Student: The target is a calcineurin-like phosphoesterase domain-containing protein from Thermodesulfobacteriota: MRDERARGLRRGGRAAPAVPPGGHGRGRRRRGRHGRPPAPEGPVTGVRIAAFADLHGDLPALEAILEDAGRRGAEALFHLGDMGGGPQDAAVWARLREAGVVGVRGEADPADPPAWIRVEDGGVALALCHADPREAWRPLDADTPDGELAEVFALVEAGVLLVGHTHEPLTREVGDRLLLNPGPAGGGAEARYLLLDTEGGLTVLHVRVPVRRAPGESR

The starting design is a 93-residue minibinder: MARRLRVDFPFLVPREDADRVLREMRRALREAFRARAAGRRAPAPPDTPSAFIADLIAGEPDVRRATVRPASGRPERGVRPGRAGLLLEVELE

Backbone model:
């Protein structure tokens, strides 16, 4: 039941790297250097991207996402905002920095991050923001008029837009364009994120990861 | 085989700050690459574009090139008046 979206992942059967993050006390290596799997595959023609939103300071959920995305071979990790605003904000930001996760600002986040992030791999262009980049915190969701979405797609110059903010998982097609929301990464028994693969076009997987919590540990 | 992923980070800053922030971001890029080559993370004031750059370069060893330039035109039409766009362009290998 929970993995009905697994069909979108072109590399679903491939082994992910075992464990992503290193400890501390040694310089950090990032994705391609360690945890790199054996190279049994043919030519690599795409990139695998993990994106998550609305973590709200939930460190166990972040750890679950990073471990699962690493196992699934994610090569780039982005956040879509609202990483803070919860019980373990300082630890969350330190962990994001350690893992090399950058992203956009949500309402609960400090900083002046970019207005959006645009990622391009050949003919596939994605844009990442927390909410409507034209208006602070205006949601982009299932009810946003097509004309308004068209303006946002034109602004960010991408056919695929990933957002957070609403805490509602979403896949919405608007003509040949795509609006995606992973749903909330934190606050639940399962963490949510998007895994995208640009090989042969674009495949999208909504991933749900069980979050282990210590007994009695409050959110 | 090198994979060339292009990532752009448009920053919208007050127009009166644009030249200063552009210079600061360019300096932050140079310092970030120098620090990474020495196994360190470049220091930067928190919650600034320079801090974003320091985190990005330290956290992504696959970033081989990055530049910052004024963004021409378009971002300002859909956002608040009086803002200028500064575009951080990054290539991952």
């Amino acid at each position: 039941m929970r993995d009905e979206r697994a069909r979108g992942l072109r590399r679903g059967g491939r082994a992910a790297p075992a464990v992503p993050p290193g400890g501390h006390g040694r310089g950090r290596r990032r994705r391609g250097r360690h945890g790199r799997p054996p190279a049994p595959e043919g030519p690599v023609t795409g990139v695998r991207i993990a994106a998550f939103a609305d973590l709200h300071g939930d460190l166990p959920a972040l750890e679950a996402i990073l471990e699962d995305a690493g196992r699934r071979g994610a090569e780039a990790l982005f956040h879509l905002g609202d990483m803070g605003g919860g019980p373990q904000d300082a630890a969350v930001w330190a962990r994001l920095r350690e893992a090399g996760v950058v992203g956009v600002r949500g309402e609960a986040d400090p900083a002046d991050p970019p207005a959006w992030i645009r990622v391009e791999d050949g003919g596939v262009a994605l844009a990442l923001c927390h909410a409507d980049p034209r208006e602070a915190w205006r949601p982009l969701d299932a009810d946003t008029p097509d004309g308004e979405l068209a303006e946002v797609f034109a602004l960010v110059e991408a056919g695929v837009l990933l957002v957070g903010h609403t805490h509602e998982p979403l896949t919405r097609e608007v003509g040949d364009r795509l609006l995606l929301n992973p749903g909330p990464a934190g606050g639940g028994a399962e963490a949510r994120y998007l895994l995208l693969d640009t090989e042969g076009g674009l495949t999208v997987l909504h991933v749900r990861v069980p979050v282990r919590r210590a007994p009695g540990e409050s959110r | 085989m090198a994979r060339r992923l292009r990532v752009d980070f448009p920053f919208l800053v007050p127009r009166e700050d644009a030249d200063r922030v552009l210079r600061e971001m360019r300096r932050a890029l140079r310092e970030a690459f120098r620090a990474r080559a020495a196994g360190r993370r470049a220091p930067a004031p928190p919650d600034t574009p320079s801090a974003f750059i320091a985190d990005l370069i330290a956290g992504e060893p696959d970033v081989r090139r990055a530049t910052v330039r004024p963004a021409s035109g378009r971002p300002e039409r859909g956002v608040r008046p009086g803002r200028a766009g500064l575009l951080l362009e990054v290539e991952l290998e």

Where do they meet?

Tutor: The binder's first strand runs alongside target residues A115 to D121. Binder R6, D8 and P10 make backbone hydrogen bonds with target E120, R118 and A115, while binder L5, V7, F9 and F11 cover mostly nonpolar surface. From the binder's second helix, F52 and L56 rest against target V102, and D55 forms a salt bridge with target R97. All structures and binding effects here are computed, not measured, and may be mistaken.

Student: What happens with R4V and D62E in the binder?

Tutor: Predicted affinity is far lower. Binder R4 only grazes target E120 and D121, D62 has no stable partner, and the variant cannot be placed reliably. Losing a positive charge near two acidic residues might matter, but such faint contacts don't explain so large a drop.

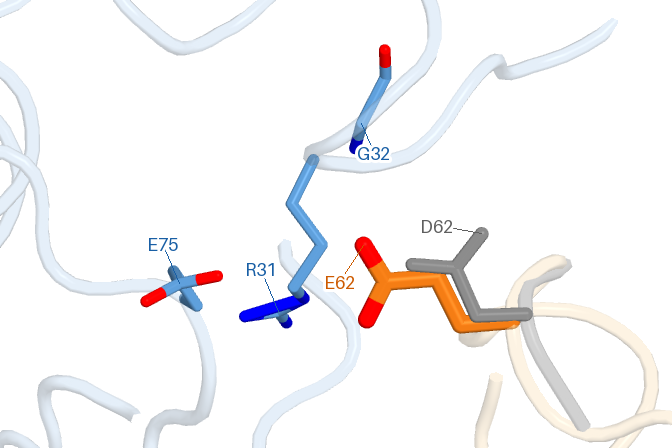
D62E, with the variant overlaid on the earlier pose, shows the old side chain in gray, the new in orange, and target R31, G32 and E75 in blue. The close-ups each come from a single predicted structure, whose polar contacts are dashed; some don't hold up in repeat predictions, and the text doesn't count them.

Student: What about P10L?

Tutor: Predicted affinity increases, making this the running best. Like proline, binder L10 lies against target W116 and hydrogen-bonds to the A115 backbone, but it adds a backbone bond to W116. Proline has no amide hydrogen to donate, so leucine plausibly extends the strand pairing. The binder strand also gains contacts with target L9 and R10.

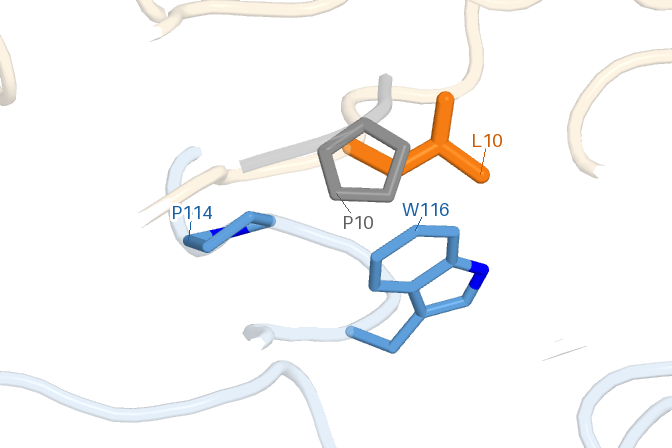
P10L beside target P114 and W116.

Student: And R4I with E60L?

Tutor: Predicted affinity is about the same, so neither is kept. Binder position 4 stays at the fringe, and position 60 loses its contact with target L9. The pose shifts, removing some strand contacts while bringing binder R74 against target L155.

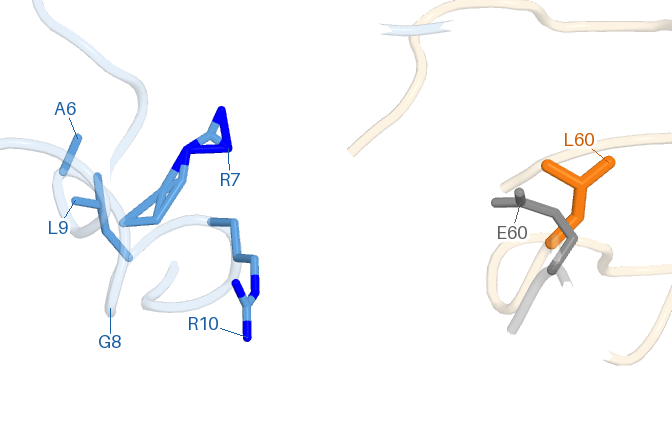
E60L with target A6, R7, G8, L9 and R10.

Student: How do L56R and E93H fare?

Tutor: The pair is computed to be unfavorable. Binder position 56 trades target L9 for R97, V102 and a hydrogen bond to the V101 backbone, while H93 loses a faint contact with target R10. Binder F52 also leaves target V102, and binder V7 leaves target L9. A charge may disturb this nonpolar packing, though either mutation could contribute.

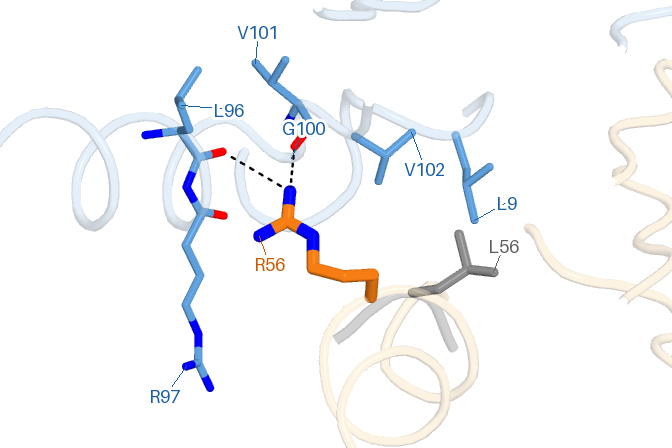
L56R among target L9, R97, V101 and V102.

Student: What does L56Q do alone?

Tutor: Predicted affinity decreases. Glutamine meets target V102 instead of L9, and in the shifted pose the binder strand loses target L9 and R10. Both polar replacements suggest that this helix position prefers a hydrophobic side chain, and L56 stays.

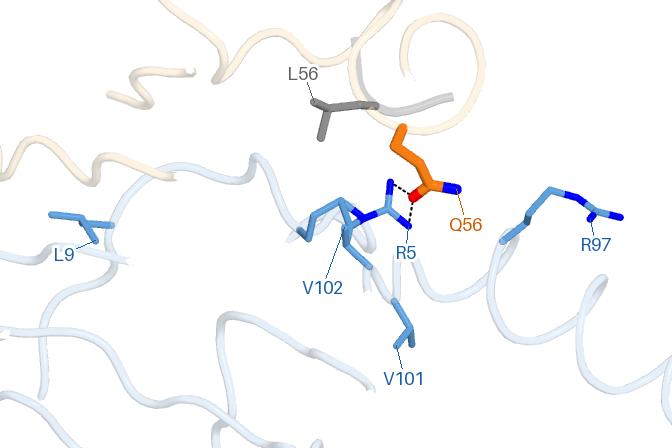
L56Q near target L9, R97, V101 and V102.

Student: What about V7W?

Tutor: Predicted affinity is lower than for the running best. Valine touches target L9 and V119, whereas tryptophan reaches A76, F78 and V119. The binder moves, and its L5 and F9 lose contacts, so the large ring probably fits only at its neighbors' expense.

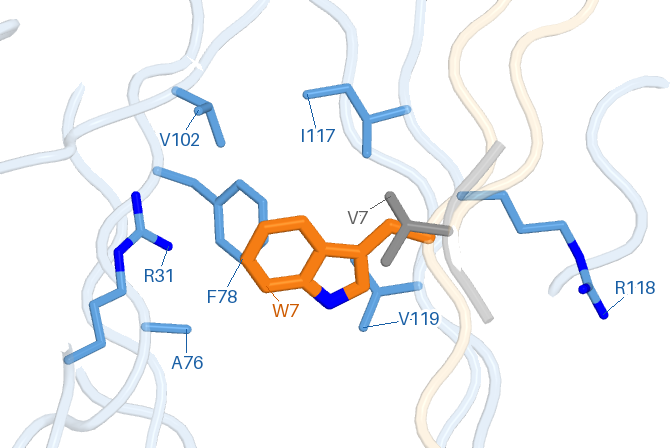
V7W among target A76, F78, I117 and V119.

Student: And D8S together with E60Q?

Tutor: Predicted affinity is higher, and both join P10L in the running best. Binder S8 keeps the backbone bond to target R118. Position 60 exchanges its contact with target L9 for a hydrogen bond to the target G100 backbone, and the shifted strand loses target L9 and R10. Glutamine can donate a hydrogen bond where charged glutamate cannot, and each mutation removes a negative charge. Either could help, but their contributions aren't separated.

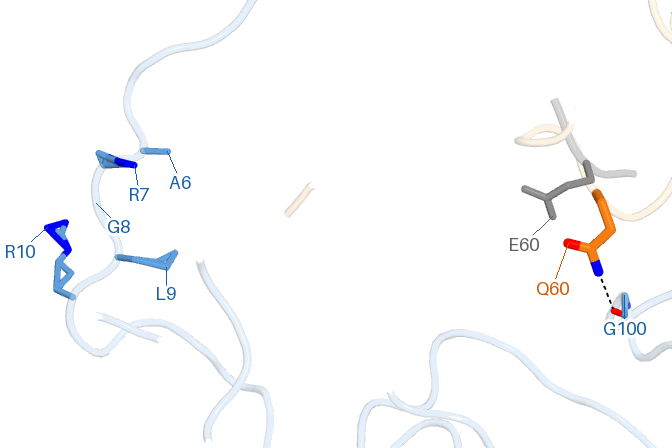
E60Q with target L9, R10 and G100.

Student: What follows from R3I and T48I?

Tutor: Predicted affinity decreases. Binder position 3 loses a glancing contact with target E75, while I48 settles against target A111 and D112, where threonine only skims D112. The pose changes, taking binder F11 off target P113 and binder R41 off target R97. The new loop contact may come at the cost of better ones.

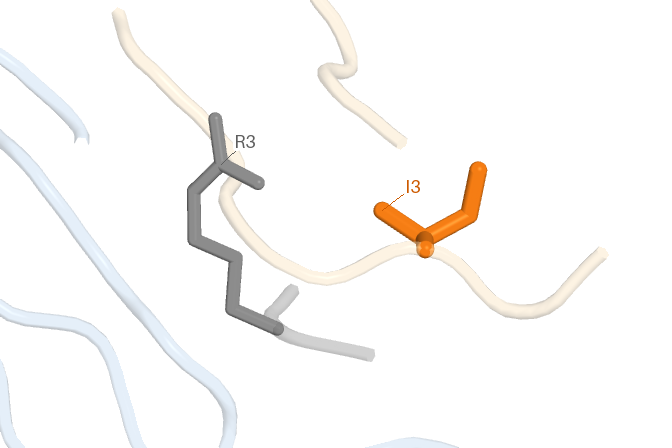
R3I, with the old binder overlaid on the new pose and no target residue near enough to draw.

Student: How about V79S?

Tutor: There is little change in predicted affinity, and V79 stays. Serine gives up valine's contact with target W116, while binder R74 gains one with target L155. The valine contact seems either dispensable or offset.

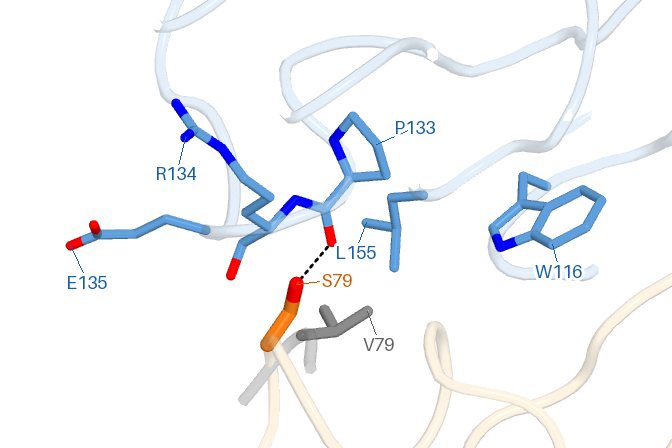
V79S near target W116, P133, R134, E135 and L155.

Student: What does F11I do?

Tutor: This mutation is computed to be unfavorable. Phenylalanine spans target P113 and P114, but isoleucine reaches only P114, and the shifted binder loses R41's contact with target R97. Aromatic faces stack well against proline rings, which a shorter, branched side chain probably cannot match.

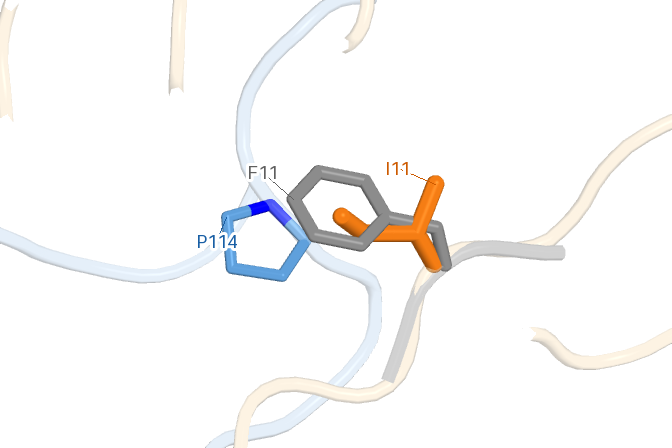
F11I beside target P114, with the old binder overlaid on the new pose.

Student: And R41E with T48G?

Tutor: Predicted affinity holds roughly level, leaving the running best unchanged. Binder R41 sits against the similarly charged target R97, whereas E41 has no lasting contact. Binder G48 turns a light touch on target D112 into a hydrogen bond from its backbone, and binder D47 is no longer close to that acid. Relieving both like-charge pairings brings no evident gain.

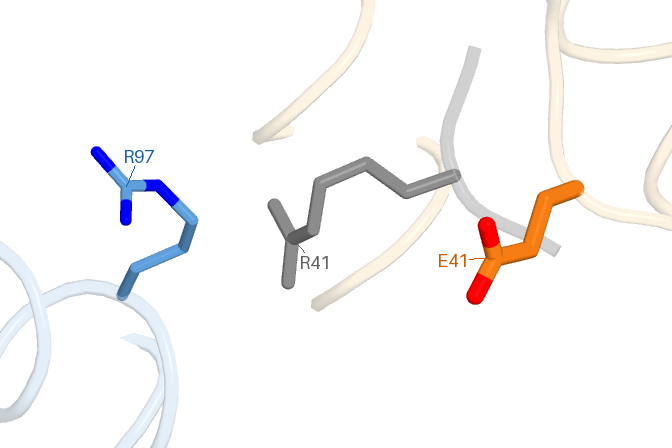
R41E with target R97.

Student: What about F11K with R41D?

Tutor: Predicted affinity decreases sharply, and no reliable bound arrangement emerges. In the running best, F11 covers target P113 and P114, and R41 meets target R97. Since an acid at position 41 is tolerated in the previous variant, replacing the aromatic ring with charged lysine is the likelier cause, though it isn't isolated.

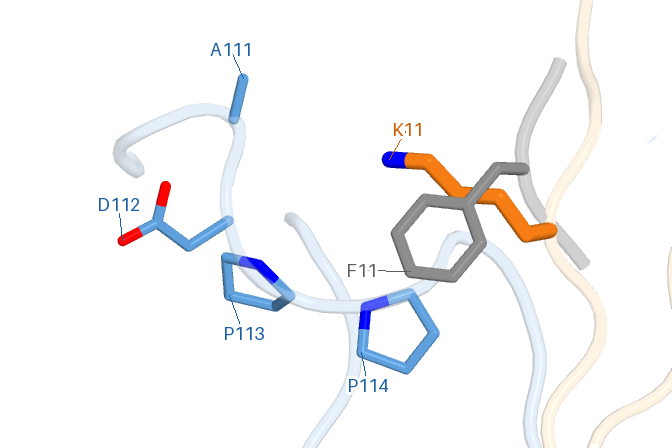
F11K with target A111, D112, P113 and P114.

Student: How do L12P and D47G compare?

Tutor: They are computed to be about neutral and aren't carried forward. Binder P12 keeps leucine's contact with target A115, and G47 removes a negative charge beside target D112, which it merely brushes in the shifted pose. Proline may be tolerated because position 12 makes no backbone hydrogen bond to the target.

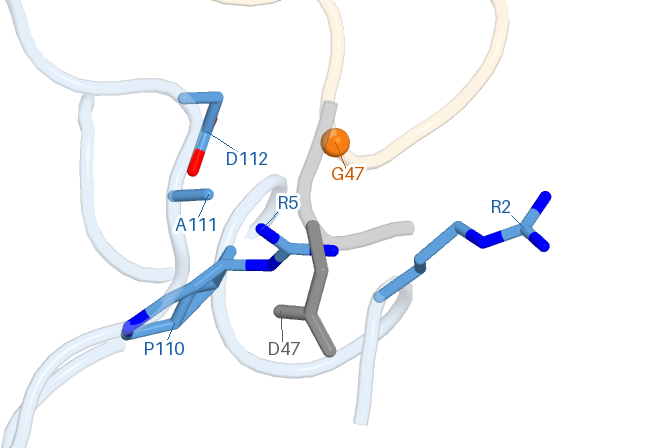
D47G near target P110, A111 and D112.

Student: What happens with V7M?

Tutor: Predicted affinity is essentially unchanged, so valine remains. Methionine keeps the contact with target V119 and adds F78. Its flexible chain may adapt where tryptophan's rigid ring cannot, but the extra reach gives no clear benefit.

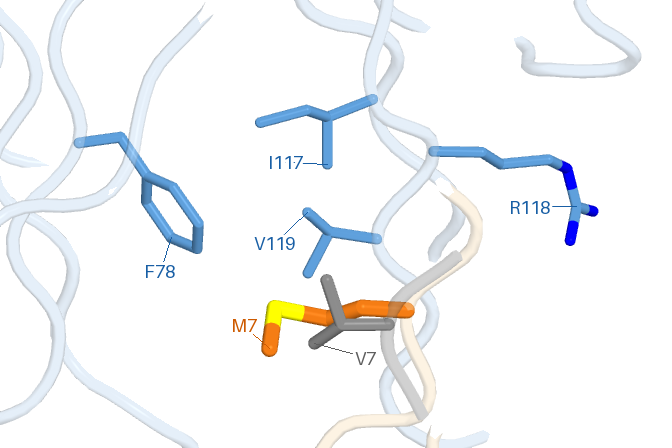
V7M among target F78, I117, R118 and V119.

Student: And V7T with G59A?

Tutor: Predicted affinity is similar, and neither is kept. Binder T7 only skims target V119 and its surroundings, while A59 lightly touches target R97 as well as glycine's neighbor, target G100. The pose shifts, and binder R41 no longer rests on target R97. Close packing at position 7 appears nonessential, unless G59A compensates.

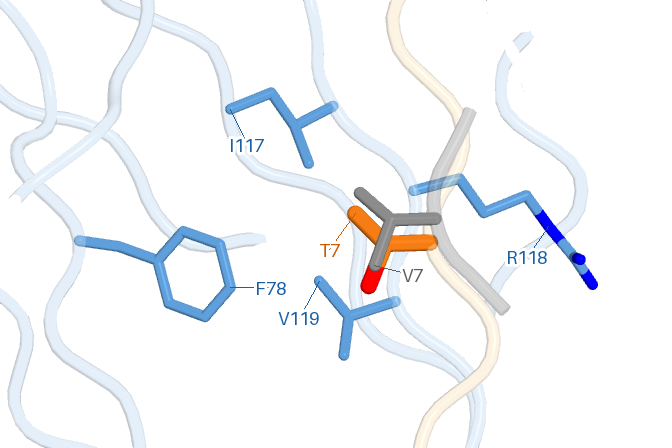
V7T beside target F78, I117, R118 and V119.

Student: What about L10P with F11W?

Tutor: Predicted affinity is lower. Binder P10 still touches target W116 but loses leucine's backbone bonds to A115 and W116. Binder W11 keeps target P114, loses P113 and hydrogen-bonds to the D112 backbone. Elsewhere, binder P75 leaves target W116 and binder V7 gains target F78. Weaker strand pairing would agree with the P10L result, although tryptophan's own effect is unresolved.

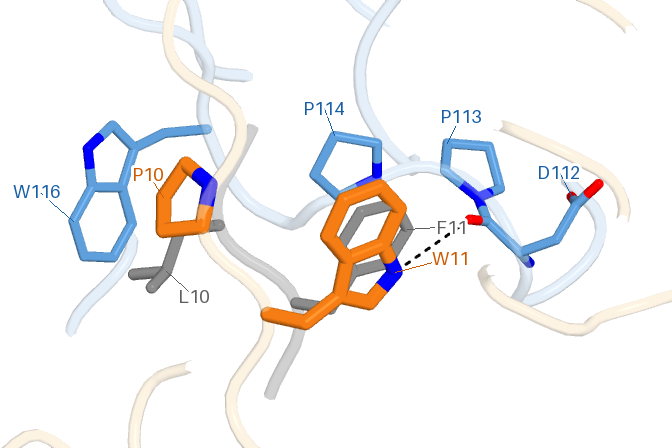
F11W and L10P with target D112, P113, P114 and W116.

Student: Which design is best overall?

Tutor: The one carrying D8S, P10L and E60Q. Its predicted affinity is far higher than the starting design's, and its interface is modelled with confidence. Its sequence is: MARRLRVSFLFLVPREDADRVLREMRRALREAFRARAAGRRAPAPPDTPSAFIADLIAGQPDVRRATVRPASGRPERGVRPGRAGLLLEVELE

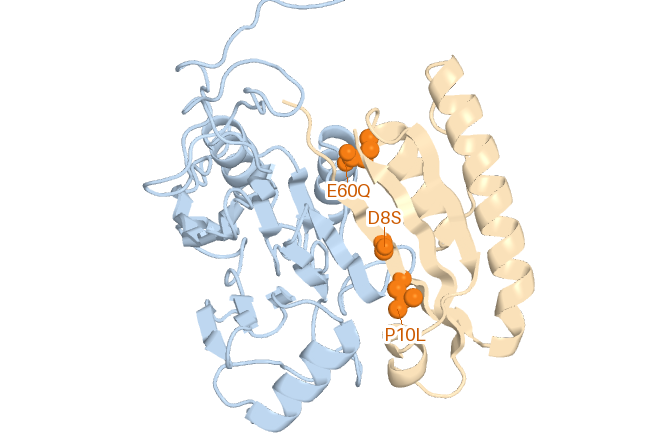
The whole final complex, with the target pale blue, the binder pale orange, and the side chains from D8S, P10L and E60Q as orange spheres.

Student: So what does this target want from a binder?

Tutor: The predictions favor a strand that pairs with the target's A115 to E120 stretch through the backbones of binder positions 6, 8 and 10. Position 10 is best served by a residue like leucine, with a free amide hydrogen and a nonpolar side chain for target W116. Phenylalanine at binder position 11 suits target P113 and P114, while binder L5, F9 and F52 supply further hydrophobic contact and D55 pairs with target R97, although those four are untested by mutation. Binder S8 and Q60 are favored as a pair, and position 7 accepts a modest or flexible side chain.

The predictions argue against proline at binder position 10, tryptophan at 7, losing the aromatic ring at 11, and polar or charged replacements for L56. They also favor preserving the strand's fit over adding peripheral contacts that displace it.